User: What surface of the target does this minibinder cover? The target is an HTH hxlR-type domain-containing protein from Mycobacteriales, possibly just one domain of it.

Target: MRSATTDPDEPGSETALYAAMELLGQRWVLRVVWELEPGPLGFLELRRRMGNCSSSMLAERLATLTQVGILEKHPDKSYSLTPHRGATLGEALEPLWQWADKHSDTLTKATRTRPDAGQNARKRG

Starting binder: SERALIERAARRVAAEYGLNEAAVAELIQRLYGGIALRYTEDELVILVSYDVRVLRRRDPAQYRALQ

Structure prediction before any mutation:
Amino acid sequence: MRSATTDPDEPGSETALYAAMELLGQRWVLRVVWELEPGPLGFLELRRRMGNCSSSMLAERLATLTQVGILEKHPDKSYSLTPHRGATLGEALEPLWQWADKHSDTLTKATRTRPDAGQNARKRG
Amino acid sequence: SERALIERAARRVAAEYGLNEAAVAELIQRLYGGIALRYTEDELVILVSYDVRVLRRRDPAQYRALQ
């Protein structure tokens, strides 16, 4: 392979990296992976752990992740991470979970809704 | 048999992490009982090694029960 990395059929191309970013950037995808890391879960329990998110959205995310081989659905209707793509993705994400844990105070403060919008959204000095 | 597969995987994972073999076998049975034969031994070891690392981080009480 020369210096070109945009061939979509070559391993390690930037097209593959961007597809991973687009997949992992979909709402709930990272959360689903995280919730399934300790082991298999059924749809209703997974939804409950995710704050009772939209059933249609969760079903769509699970179908997408199953189609790309990150998850598999079992005859008992549970989902789990697959041994090769799923577990290796989970392994790749573990430093992110640890980073979030280390910065939890800052991250949870940043997601808090501010109580007085407009007037105090930005204070000088 | 499924139990024989579970016990072989448990032996390998327990050796890798310094855990109690019987406790790891019971973890695998709880998580994958009824579906474990869909995996090779190597695949099951990959999954369970990952599950054990997740437990160590996110559920220390359950991880201690594997020791």

Expert: It covers a patch rich in glutamate and proline. The binder's third helix lies along target E37, P38, P83, G90, E91 and E94. Its second helix meets target P40, and the loop between them reaches target E72 and H74. All structures and outcomes here are computed, and none is measured.

User: Does Y50H in the binder's third helix favour binding or disfavour it?

Expert: It favours it in the prediction, and becomes the running best. Tyrosine hydrogen-bonds to target E37 and rests against L81, G90 and E91. Histidine gives up L81, touches A87 and moves its hydrogen bond to E91. A smaller polar ring may fit better between the glutamates.

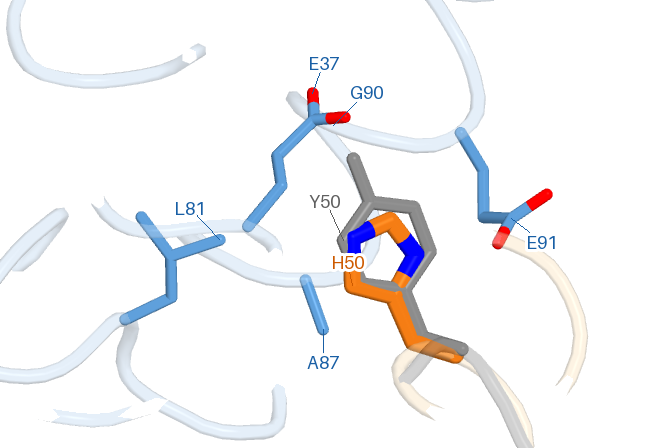
Y50H beside target E37, L81, A87, G90 and E91, with the old side chain gray, the new one orange and target residues blue. Each close-up shows one of several predicted models, with close polar atoms joined by dashes; the description keeps to bonds found in a majority of the models.

User: If we make L31N in the second helix, do we lose affinity?

Expert: Yes, predicted affinity falls, so leucine stays. Both residues lean on target P40, and asparagine adds a hydrogen bond to the P38 backbone. That bond may not repay the loss of a nonpolar side chain against proline.

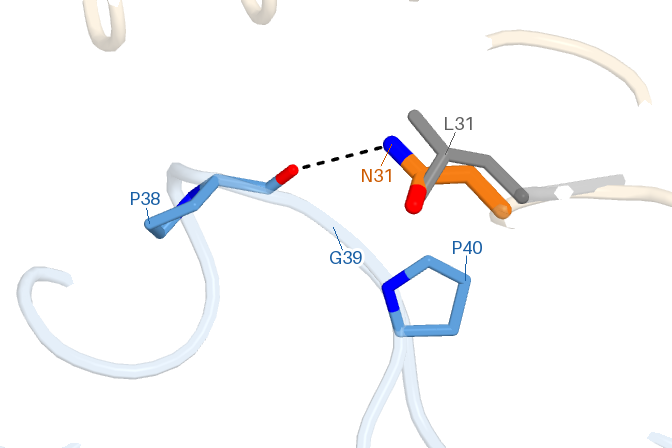
L31N beside target P38, G39 and P40.

User: Tell me what L31N/D51N does to affinity for the target.

Expert: It raises predicted affinity, and the pair joins the running best. Binder N31 still touches target P40. In the third helix, D51 only grazes the target, whereas N51 hydrogen-bonds to the E37 backbone and contacts P38. Binder H50 also gains a bond to E37.

Since L31N alone fares worse, D51N appears responsible, at least alongside N31. It probably helps by replacing a negative charge near E37 with an amide that can donate a hydrogen bond.

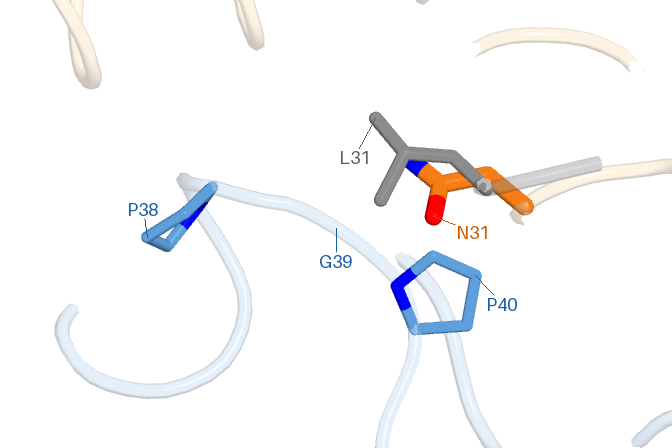
The L31N mutation of this pair, beside target P38, G39 and P40.

User: Does going back with H50Y favour binding now?

Expert: It disfavours it in the model, so histidine stays. Tyrosine keeps the bond to target E37 and regains L81, but loses the bond to E91. Linking both glutamates seems worth more than the extra nonpolar contact.

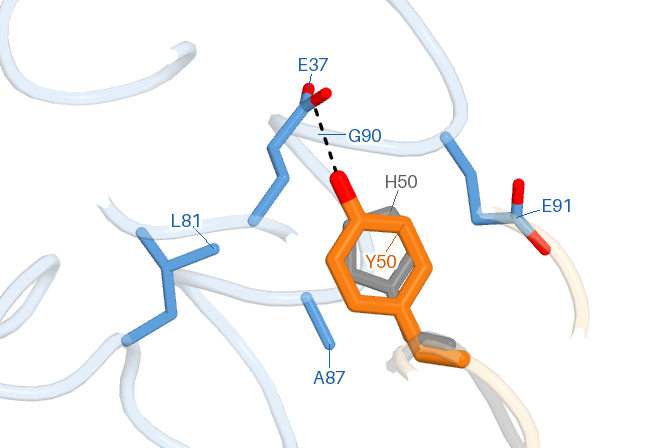
H50Y among target E37, L81, A87, G90 and E91.

User: If we make V54I, do we lose affinity?

Expert: No, predicted affinity is about the same. Either side chain at this third-helix position sits against target E37 and P38, so the added carbon finds no new partner. The running best keeps valine.

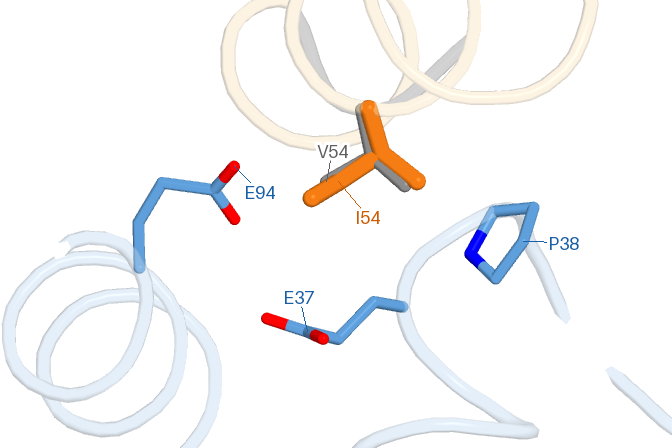
V54I near target E37, P38 and E94.

User: Tell me what L47V/H50Y does to affinity.

Expert: It lowers predicted affinity, and neither mutation is kept. In the third helix, the shorter V47 holds target P83 but loses T82. Y50 again lacks the bond to E91, and binder R38 loses its salt bridge to target E72. H50Y is unfavourable alone, so this candidate says little about valine.

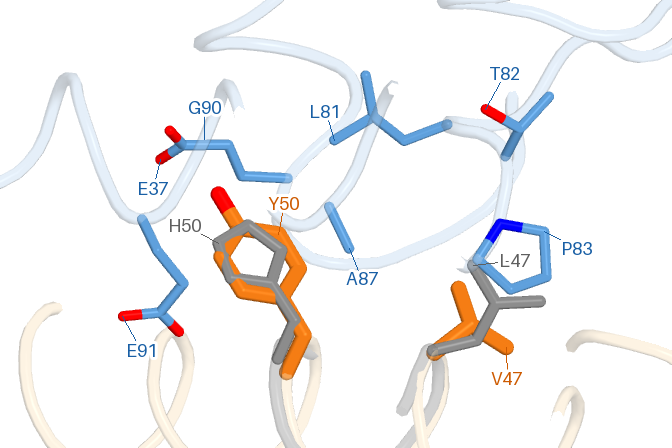
L47V/H50Y with target E37, L81, T82, P83, A87, G90 and E91.

User: Does N51F favour binding or disfavour it?

Expert: The prediction disfavours it, and N51 stays. Phenylalanine touches target P38, but its ring cannot hydrogen-bond to the E37 backbone. Binder H50 also loses its bond to E37, and V54 its contact with P38, suggesting that the ring unsettles its neighbours.

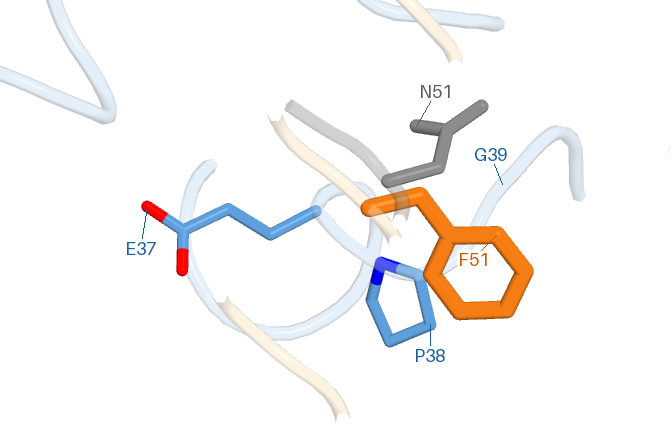
N51F beside target E37, P38 and G39.

User: If we make R53Q, do we lose affinity?

Expert: No, modelled affinity holds roughly level. Arginine forms a salt bridge from the third helix to target E91, which glutamine hardly reaches. The bridge from binder R38 to target E72 also disappears. These charge pairs may contribute little, perhaps because water competes for them. With no gain, R53 stays.

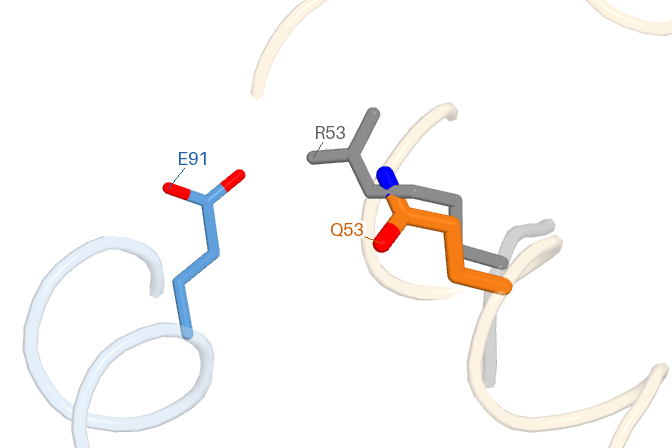
R53Q beside target E91.

User: Tell me what N51K does to affinity.

Expert: It lowers predicted affinity sharply and is dropped. Lysine keeps contact with target P38, but the bond to the E37 backbone goes, as does binder H50's bond to E37. A positive charge might seem suited to this acidic area, yet the length and geometry of the donor apparently matter more.

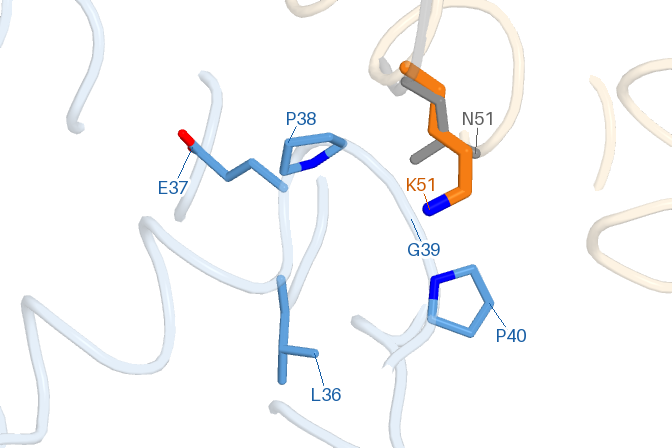
N51K beside target L36, E37, P38, G39 and P40.

User: Does N31T favour binding or disfavour it?

Expert: Neither, the model suggests, so N31 remains. Threonine only skims target P38, G39 and P40, where asparagine rests on P40. Elsewhere, binder N51 loses contact with P38, while binder R57 gains contact with target W97 and a bond to its backbone. These shifts may offset each other.

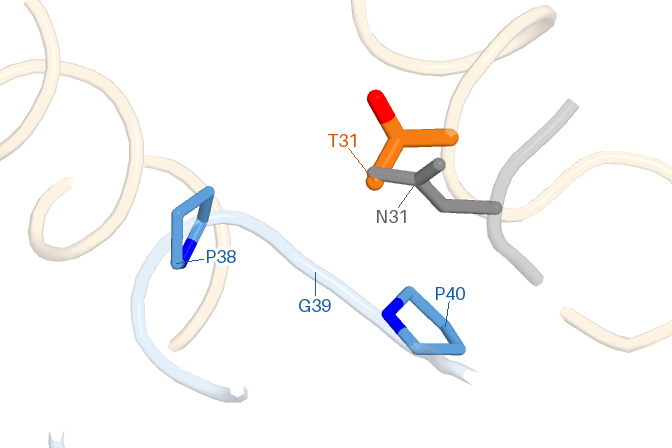
N31T near target P38, G39 and P40.

User: If we make N51Y, do we lose affinity?

Expert: Yes, predicted affinity falls steeply, and N51 is retained. Tyrosine touches target P38, but its hydroxyl does not replace the bond to the E37 backbone. Phenylalanine, lysine and tyrosine all miss that bond, which suggests the site needs a short donor. The contacts do not explain why tyrosine fares worse than phenylalanine.

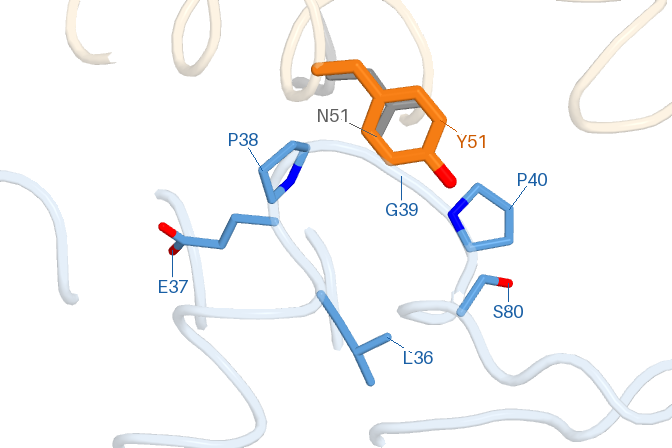
N51Y with target L36, E37, P38, G39, P40 and S80.

User: Tell me what I46V does to affinity.

Expert: It leaves predicted affinity essentially unchanged. Isoleucine in the third helix lies against target P83, while valine merely brushes P83 and A87. That contact seems a minor one, and the running best keeps I46.

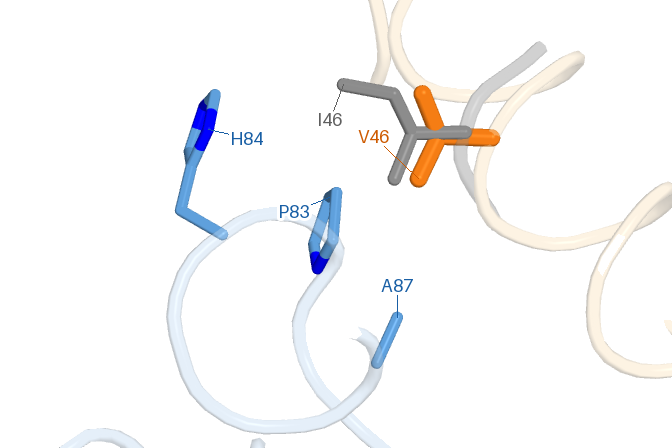
I46V near target P83, H84 and A87.

User: Does I35K, in the binder's loop, favour binding or disfavour it?

Expert: It favours predicted binding and enters the running best. Isoleucine contacts only target H74. Lysine keeps that contact, adds P40, forms a salt bridge with D76 and hydrogen-bonds to S78. Its long carbon chain can lie along the rings while its charged tip reaches polar partners, which plausibly explains the gain.

Elsewhere, binder N31 bonds to the target's P38 backbone, and binder R38 and R57 settle against target H74 and W97, respectively.

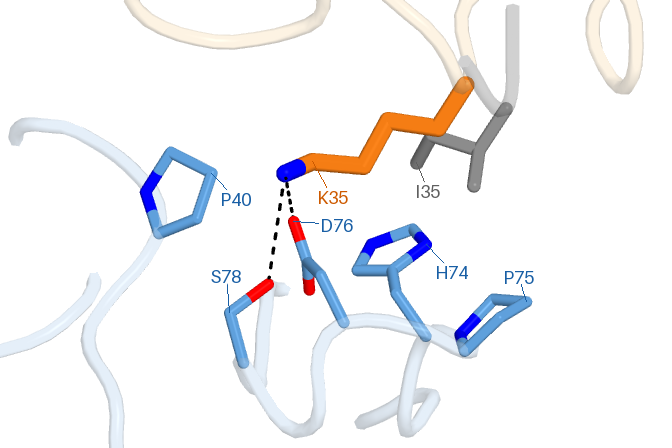
I35K among target P40, H74, P75, D76 and S78.

User: If we make N31P, do we lose affinity?

Expert: Yes, computed affinity drops a long way, so N31 stays. Proline touches target P40 but cannot donate the bond to the P38 backbone. Binder K35 loses its bond to target S78, binder R38 its close fit against H74, and binder H50 its bond to E37. Threonine is tolerated without the P38 bond, so the likelier cause is proline distorting the second helix.

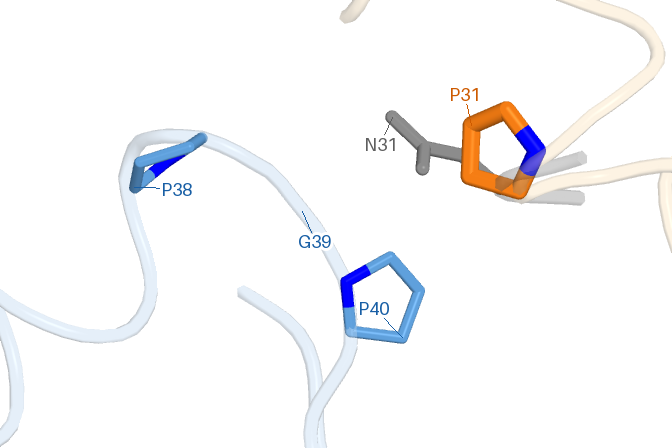
N31P beside target P38, G39 and P40.

User: Tell me what V54F does to affinity.

Expert: It lowers predicted affinity, and valine stays. Phenylalanine keeps target E37 and P38 and reaches W34. Binder R58 loses its bond to the W34 backbone while gaining a salt bridge to D101, binder R57 shifts from W97 toward E94, and binder K35 loses its bond to S78. A position that accepts isoleucine may be too tight for a ring.

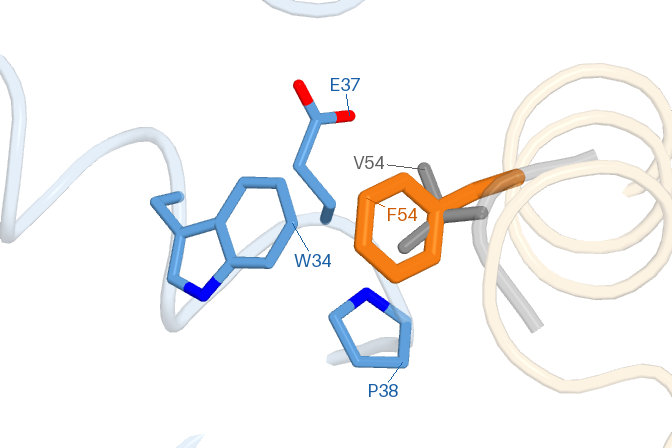
V54F beside target W34, E37 and P38.

User: Does L47V/P60R favour binding or disfavour it?

Expert: Neither, it seems from the prediction, and the pair is not kept. V47 touches target P83 as leucine does, and position 60, in the fourth helix, has no lasting target contact as proline or arginine. Binder N31 and R38 lose their hydrogen bonds to target P38 and H74 with no evident cost. Valine looks tolerable, though the separate effects are unknown.

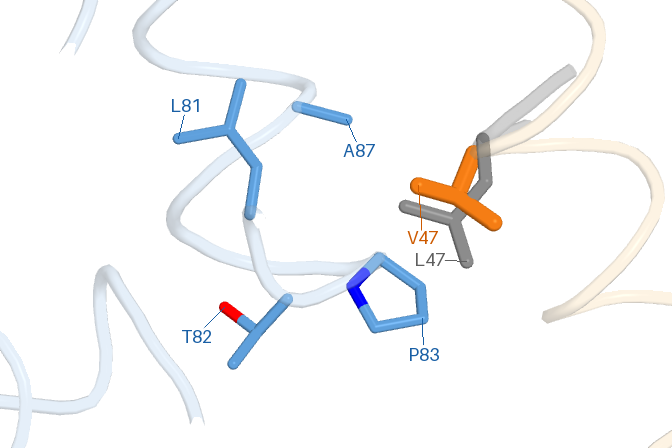
The L47V mutation of this pair, near target L81, T82, P83 and A87.

User: If we make A4E, do we lose affinity?

Expert: No, expected affinity is about level, and alanine stays. Neither residue at this first-helix position makes lasting contact with the target. Binder R57 slips off target W97, a change with no obvious link to the mutation.

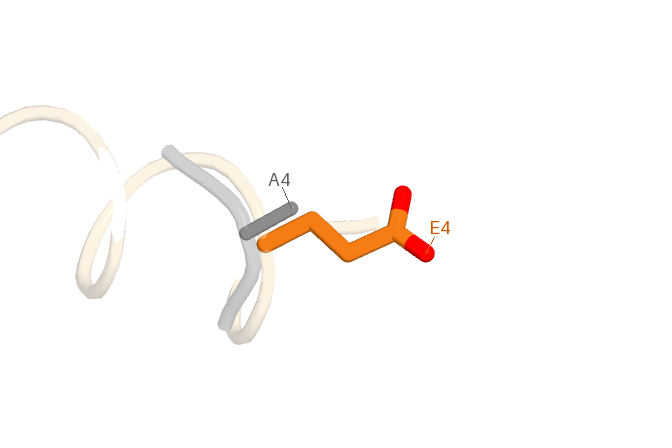
A4E, with no target residue close enough to be drawn.

User: Which design comes out best overall?

Expert: The candidate carrying L31N/I35K/Y50H/D51N. Its predicted binding is far better than the start's, and its interface is modelled with confidence.

Final binder: SERALIERAARRVAAEYGLNEAAVAELIQRNYGGKALRYTEDELVILVSHNVRVLRRRDPAQYRALQ

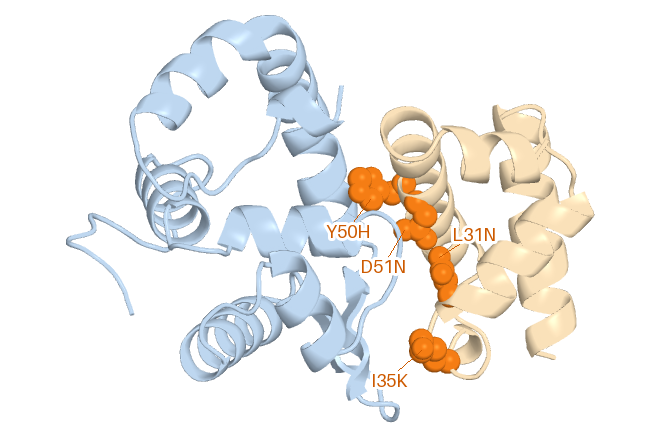
The whole final complex, with the target pale blue, the binder pale orange and side chains that differ from the start as orange spheres.

User: So what does this target want from a binder?

Expert: The predictions favour well-placed polar side chains at three binder positions: histidine at 50 between target E37 and E91, asparagine at 51 for the E37 backbone, and lysine at 35 reaching D76 and S78. At 54 they favour a modest aliphatic residue, valine or isoleucine, against E37 and P38. Position 31 accepts asparagine or threonine alongside N51, and appears to tolerate some shortening at its contact with P40.

Binder Y32, R38, Y39, E43, R57 and R58 complete the interface, facing target P40, E72, H74, P83, H84, E94, W97 and W34, though no candidate tests their replacement. Binder positions 4, 46 and 53 tolerate the changes tried, as do 47 and 60 together.

The predictions argue against tyrosine at 50, phenylalanine at 54, proline at 31, and aromatic or charged residues at 51. On this surface, they favour a side chain that fits its particular partner over added bulk or positive charge alone.